# A helical minibinder against a nuclear transport factor 2 family protein

We start with a 63-residue minibinder, its three helices resting against a nuclear transport factor 2 family protein from Mucilaginibacter. Every structure and binding effect here is computed rather than measured.

The target: MSKKEQSEVLIAEHFKLLNDHNLKALTQQYATTASISSSEWNGIAIGPAGADQIFHLEFYKSPDAKYLVDNIINNDSTLVVQYDVVGLRDINNGNTRYDLRKCSVFKIDSNLIVNEATYANPLFYHNGN

The starting binder: NFFLYFNFKSEEEVFQFFADELKEFAEEDEEAEEVDEDEVAEELEDLLRYLLYVYLFYLQRNQ

Here is the predicted structure of the unmutated complex.
Amino acid sequence: MSKKEQSEVLIAEHFKLLNDHNLKALTQQYATTASISSSEWNGIAIGPAGADQIFHLEFYKSPDAKYLVDNIINNDSTLVVQYDVVGLRDINNGNTRYDLRKCSVFKIDSNLIVNEATYANPLFYHNGN
Amino acid sequence: NFFLYFNFKSEEEVFQFFADELKEFAEEDEEAEEVDEDEVAEELEDLLRYLLYVYLFYLQRNQ
Repeated sequence: MSKKEQSEVLIAEHFKLLNDHNLKALTQQYATTASISSSEWNGIAIGPAGADQIFHLEFYKSPDAKYLVDNIINNDSTLVVQYDVVGLRDINNGNTRYDLRKCSVFKIDSNLIVNEATYANPLFYHNGN
Repeated sequence: NFFLYFNFKSEEEVFQFFADELKEFAEEDEEAEEVDEDEVAEELEDLLRYLLYVYLFYLQRNQ
């Protein structure tokens, strides 16, 4: 299996694990020194512990969140995934539902995620207040 | 333009949020059929780790 094919398998599994809210398996996809960033928050999270921080927080506040992949672009060294995250809850506004459009740029080495940068836009704010 | 996760302006607001979350957890634990001590312990651990991560994001934002 080529490295391109291995990377696609890893990222397909990543989104399966996201949809299962399988935090333990998800964190194990990250290299020890992986750098993880997002336009949603300040700073850089590191490695499996950083992934646990990010994904535990998201799954806990939004137990119904789903990750709907729209497009995957793979140029061997980098994978770009465009997806929607639906069913998020805004804890600053009475757990109001909202959806985001995200684009995540992954770099993979030795079948582990070594870099992940995520860019997010709001899609809907389901205001049923 | 950051997409803010939490909009706390002080540690006092963070600790008030923690108190509210712990109160909600305690109220939910009063449910009939809540007899599994191992499950309750896991749920409490999940809540405490969540609150820790909320605090860590607050600290990063206020550097």

The binder's helix 3 lays Arg49, Tyr50, Tyr53 and Phe57 along the target helix that carries Asp52, His56, Leu57 and Tyr60. Helix 1 adds aromatic side chains, and helix 2 sets Phe17 against target Ile91.

## The end of helix 3 and its neighbour, helix 1

We begin with Arg61→Gln, where the binder's arginine only grazes target Asn42. Following this substitution, the complex is predicted to be more stable. Gln61 rests against Asn42 and hydrogen-bonds to its backbone, so a shorter, neutral amide seems to suit this loop. This becomes our working design.

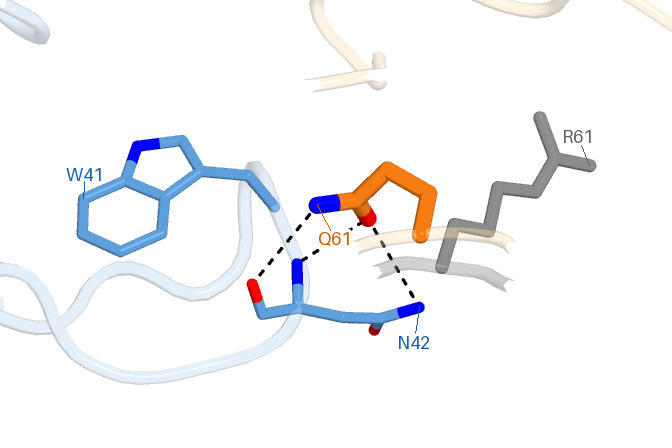
Arg61→Gln, with the old side chain gray, the new one orange, and target Trp41 and Asn42 blue. The close-ups each come from a single predicted structure, whose polar contacts are dashed; the text follows the consensus of the predictions, so the two can differ.

Next is Tyr5→His. The tyrosine touches target Glu40, Trp41, Glu58 and Lys61, and its backbone bonds to Glu40 and Asn92. The computed verdict is essentially unchanged binding, so we keep tyrosine. Histidine hydrogen-bonds to target Asp90 and leans on Tyr98, apparently trading one set of contacts for a comparable one.

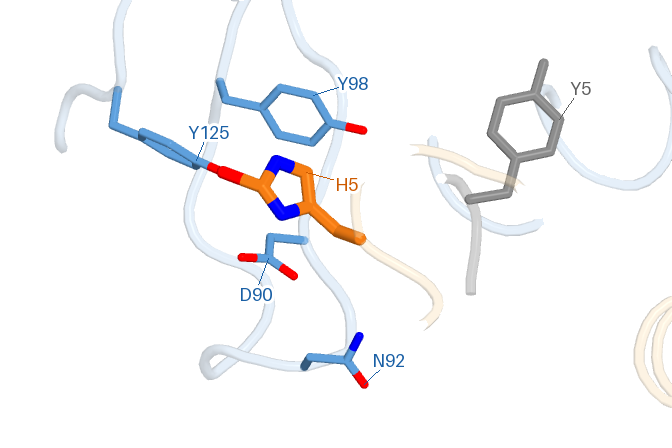
Tyr5→His near target Asp90, Asn92 and Tyr98, with the old binder laid onto the new pose.

Now take Arg49→Pro with Gln60→Met. The arginine forms a salt bridge with target Asp52 and lies against His56, while the glutamine brushes the target's Asn42 loop. This variant may well bind far less tightly than the working design, and no reliable pose emerges. Proline probably disrupts the helix while removing the charge pair, though we cannot separate out the methionine's effect.

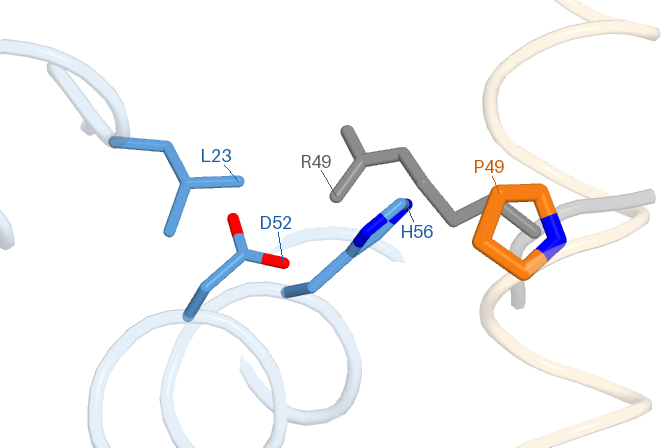
Arg49→Pro beside target Leu23, Asp52 and His56.

## The middle of helix 1

We turn to Leu4→Ala with Phe6→Ile. The leucine's backbone bonds to target Asn92, and the phenylalanine touches target Leu57 and Ile91. This variant's predicted affinity rises above the working design's, and both substitutions carry forward. Ala4 hardly reaches the target, and Ile6 keeps only Ile91, so the contacts do not explain the gain.

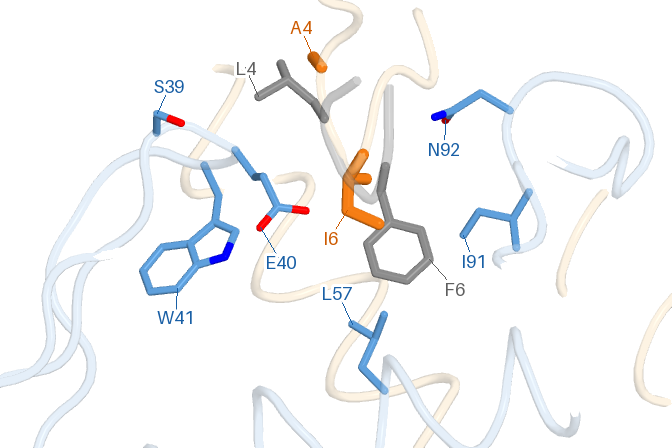
Leu4→Ala and Phe6→Ile among target Glu40, Leu57, Ile91 and Asn92.

In this background, binder Tyr5 lies against target Glu40, Trp41, Leu57 and Lys61. We try Tyr5→Gln; modelled binding drops sharply, and we set it aside. The binder has no dependable placement, suggesting that, with these neighbours, helix 1 relies on a ring at position 5.

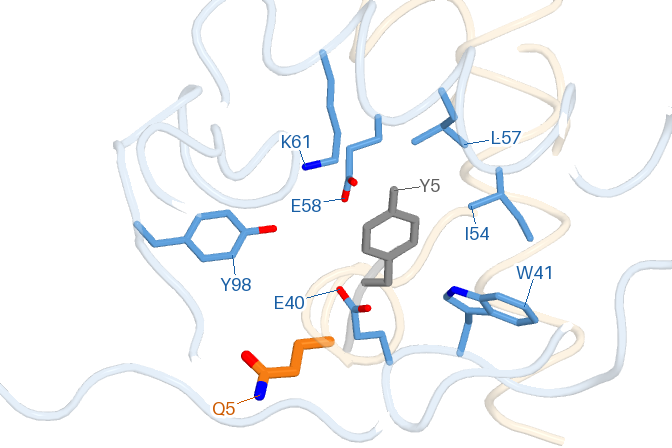
Tyr5→Gln laid onto the earlier pose, near target Glu40, Trp41, Leu57 and Lys61.

Ala4→Gly trims a residue that just skims target Glu40. When it is applied, binding should persist about unchanged, so alanine stays. Glycine makes only glancing contacts, including target Asp90, Asn92 and Tyr98. The methyl group probably contributes little.

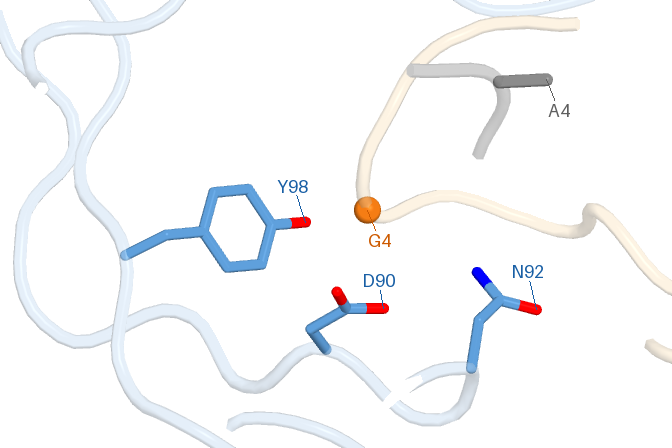
Ala4→Gly near target Asp90, Asn92 and Tyr98, with the old binder laid onto the new pose.

Now we combine Tyr5→Gln, Ile6→Phe and Asp29→Val. The tyrosine covers the patch around target Trp41, the isoleucine touches target Ile91, and the aspartate, in helix 2, has no steady target partner. Following these substitutions, the modelled complex is more stable, and this becomes the working design.

The pose shifts. Gln5's backbone bonds to target Asn92, Phe6 meets target Leu57, and Val29 makes no lasting contact. Binder Asn1 and Phe2 now engage target Glu40, which may make the tyrosine dispensable. No single substitution earns the credit, but notice how differently Tyr5→Gln fares in different company.

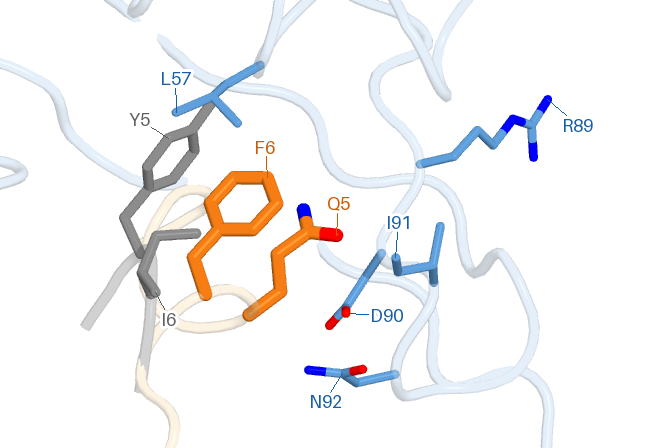
Tyr5→Gln and Ile6→Phe near target Leu57, Ile91 and Asn92, with the old binder laid onto the new pose.

## Along helix 3

Tyr50→Phe removes the hydroxyl from a ring nestled against target Leu57, Tyr60 and Lys61. The predicted verdict is greatly reduced binding. Phenylalanine touches the same residues, so the contacts leave this unexplained, although the hydroxyl appears to matter.

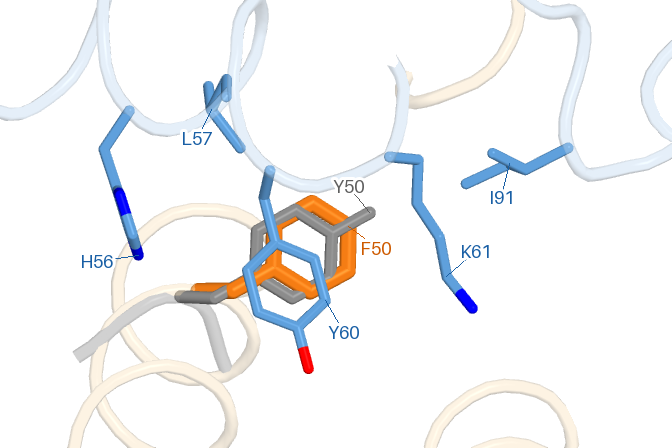
Tyr50→Phe against target Leu57, Tyr60 and Lys61.

Tyr50→Thr offers that same patch a hydroxyl on a short side chain. Taken alone, this variant may well bind far less tightly than the working design, and its pose is uncertain. Threonine probably lacks the reach, and its branched shape suits helices poorly. Tyrosine stays.

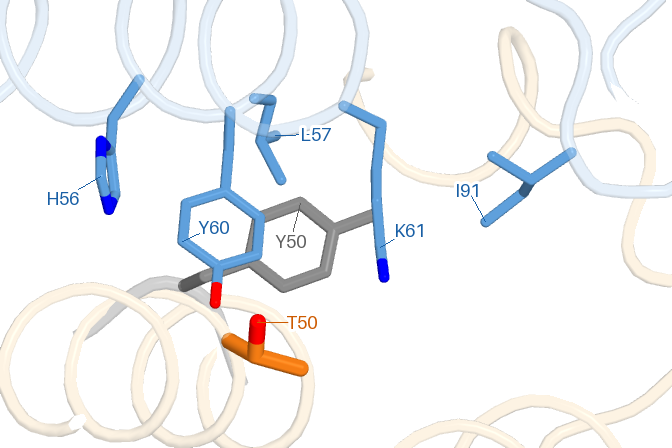
Tyr50→Thr laid onto the earlier pose, near target Leu57, Tyr60 and Lys61.

Further along, Gln60→Leu replaces an amide that now hydrogen-bonds to the backbone of target Asn42. This variant's predicted affinity sinks far below the working design's. Leucine touches target Trp41 and Gly43, but that nonpolar contact apparently cannot repay the lost hydrogen bond.

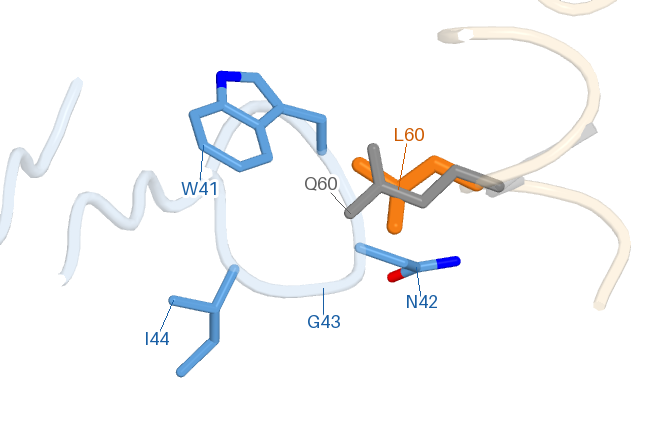
Gln60→Leu beside target Trp41, Asn42, Gly43 and Ile44.

## The amino terminus and the aromatic contacts

Phe2→Ser replaces a ring resting on target Glu58 and Leu88. We try it; modelled binding drops. Serine hydrogen-bonds to target Glu40, Glu58 and Lys102, while binder Glu21 and Tyr50 lose hold of target Lys61. The new bonds must compete with water, and may be worth less than the contacts surrendered.

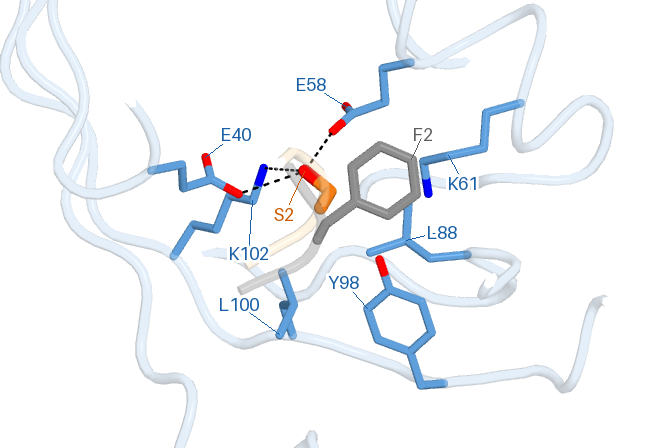
Phe2→Ser among target Glu40, Glu58, Leu88 and Lys102.

Consider Tyr53→Trp with Phe57→Ile. The tyrosine hydrogen-bonds to target Asp52 and lies across Gln53, His56 and Leu57; the phenylalanine touches target Trp41 and Leu57. When both substitutions are applied, contact with the target should weaken greatly. No trustworthy pose results. Tryptophan may crowd its site, or isoleucine may leave a gap.

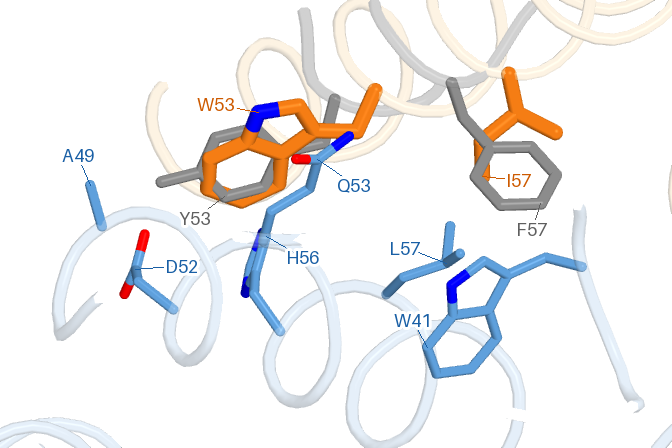
Tyr53→Trp and Phe57→Ile near target Trp41, Asp52, His56 and Leu57.

Next come Phe3→Ile and Phe17→Tyr. The first ring touches target Glu40, Trp41 and Leu57, the second Ile91. Following this pair, the complex is predicted to be less stable. Tyr17 keeps its partner, but Ile3 only grazes Glu40, and the pose shifts, breaking hydrogen bonds at the binder's amino terminus. That suggests position 3 is responsible, without isolating it.

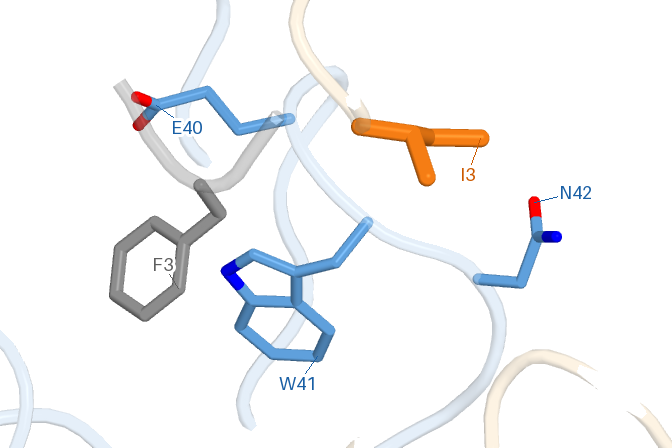
Phe3→Ile near target Glu40, Trp41 and Asn42, with the old binder laid onto the new pose.

Now take Asn1→Arg, Arg49→Ala and Tyr50→Trp. On the target, the asparagine holds Glu40 and Tyr98, the arginine Asp52 and His56, and the tyrosine the Tyr60 patch. The computed verdict is greatly reduced binding, with no reliable placement. The missing salt bridge, the larger ring or the altered terminus could each contribute.

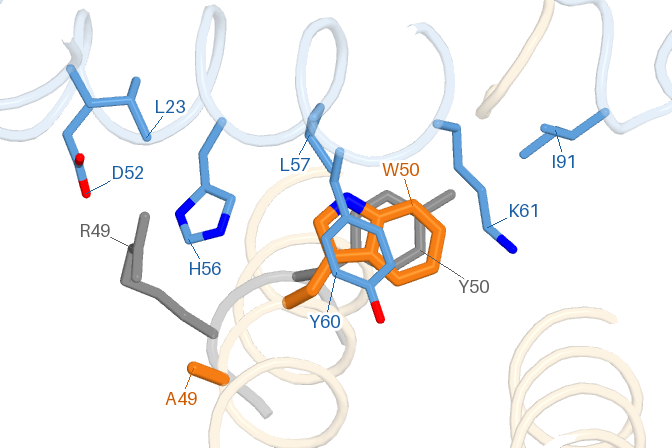
Arg49→Ala and Tyr50→Trp near target Asp52, His56, Leu57 and Tyr60.

Phe2→Tyr with Phe57→Tyr adds hydroxyls to two rings, one on target Glu58 and Leu88, the other on Trp41 and Leu57. This variant may well bind much less tightly than the working design, by prediction. Binder Tyr57 keeps its partners, but the pose shifts, taking binder Tyr2 and Phe3 to target Pro122. Helix 1's displacement may be the cost, though either substitution could cause it.

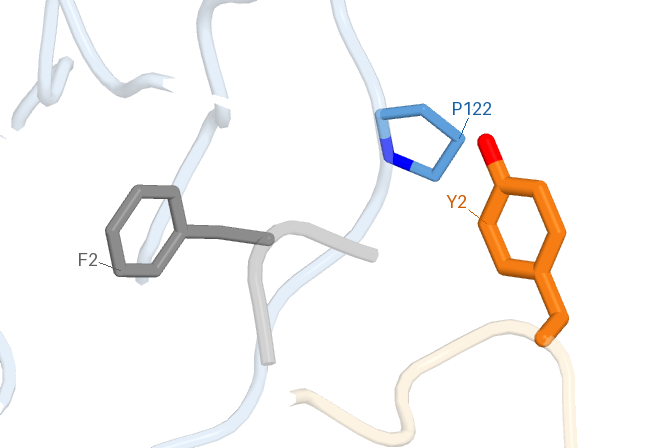
Phe2→Tyr beside target Pro122, with the old binder laid onto the new pose.

We move to Phe3→Asn with Gln5→Met. The ring spans target Glu40, Trp41 and Leu57, and the glutamine's backbone bonds to target Asn92. This variant's affinity is expected to sink below the working design's. Both new residues merely skim the surface, and binder Phe2 moves to target Leu100 and Pro122. Again, losing the ring at position 3 plausibly unseats the terminus, though methionine may contribute.

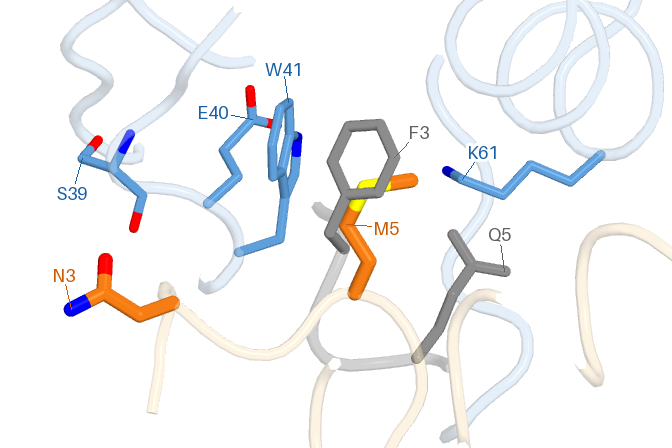
Phe3→Asn and Gln5→Met near target Glu40, Trp41 and Lys61, with the old binder laid onto the new pose.

Binder Asn1 hydrogen-bonds to the backbone of target Glu40 and, through its own backbone, to target Tyr98. We try Asn1→Tyr; modelled binding falls steeply. Tyrosine finds no steady partner, and binder Phe2 leaves target Leu88. The small amide probably helps pin the terminus down.

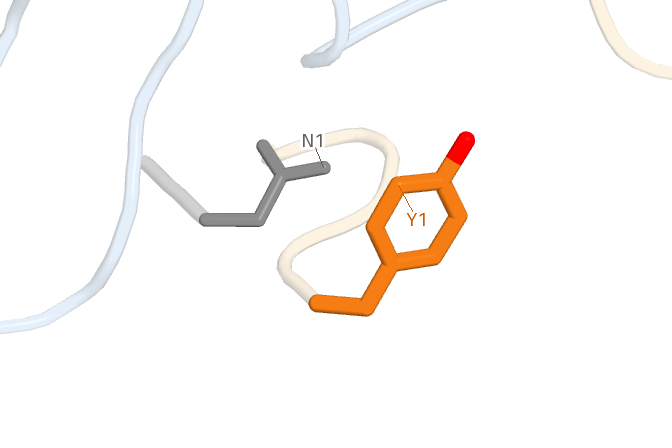
Asn1→Tyr, with the old binder laid onto the new pose and no target residue close enough to draw.

Now consider Phe2→Trp, Gln5→Phe and Phe17→Gly. On the target, the first position contacts Glu40, Glu58 and Leu88, the second Asn92, and the third Ile91. When these are applied, binding should weaken greatly. No convincing pose emerges. Added bulk in helix 1, or lost packing and a flexible glycine in helix 2, could be responsible.

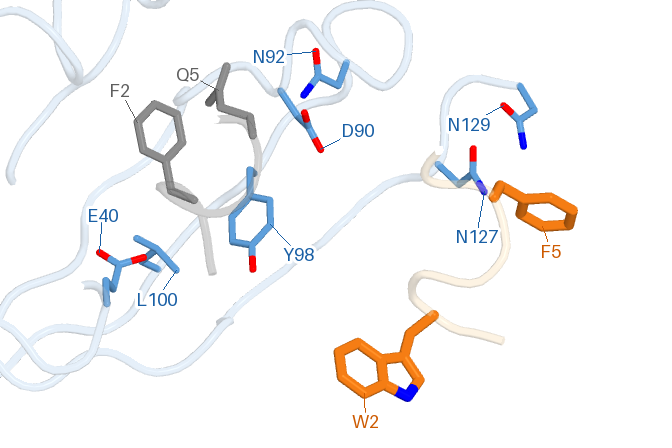
Phe2→Trp and Gln5→Phe laid onto the earlier pose, near target Glu40, Asn92 and Tyr98.

## The whole interface

Our best design is the working design reached with Tyr5→Gln, Ile6→Phe and Asp29→Val. It also carries Leu4→Ala and Arg61→Gln, while position 6 is back to its starting phenylalanine. It is predicted to bind far better than the start, with a confidently modelled interface.

Its sequence: NFFAQFNFKSEEEVFQFFADELKEFAEEVEEAEEVDEDEVAEELEDLLRYLLYVYLFYLQQNQ

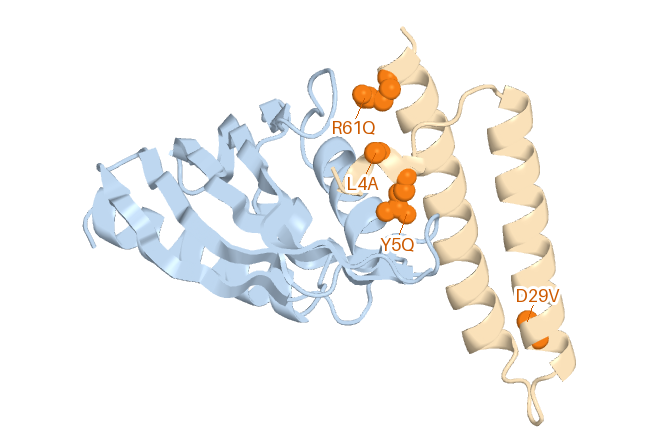
The final complex, with the target pale blue, the binder pale orange and side chains that differ from the start as orange spheres.

So what does this target want? Along helix 3, the predictions favor Arg49 opposite target Asp52, tyrosine specifically at position 50, and the rings of Tyr53 and Phe57 around target Leu57, although positions 49, 53 and 57 are only ever changed alongside others. They favor glutamines at binder positions 60 and 61, bonding to the backbone of target Asn42.

At the binder's other end, they favor a small amide at position 1 and phenylalanines at 2 and 3, gathered around target Glu40. Position 4 tolerates small residues, while the choices at 5 and 6 appear to depend on their surroundings. The predictions argue against proline within helix 3, against resizing the rings at 2, 3 and 50, and against exchanging the backbone-binding amides at 1 and 60 for more hydrophobic side chains.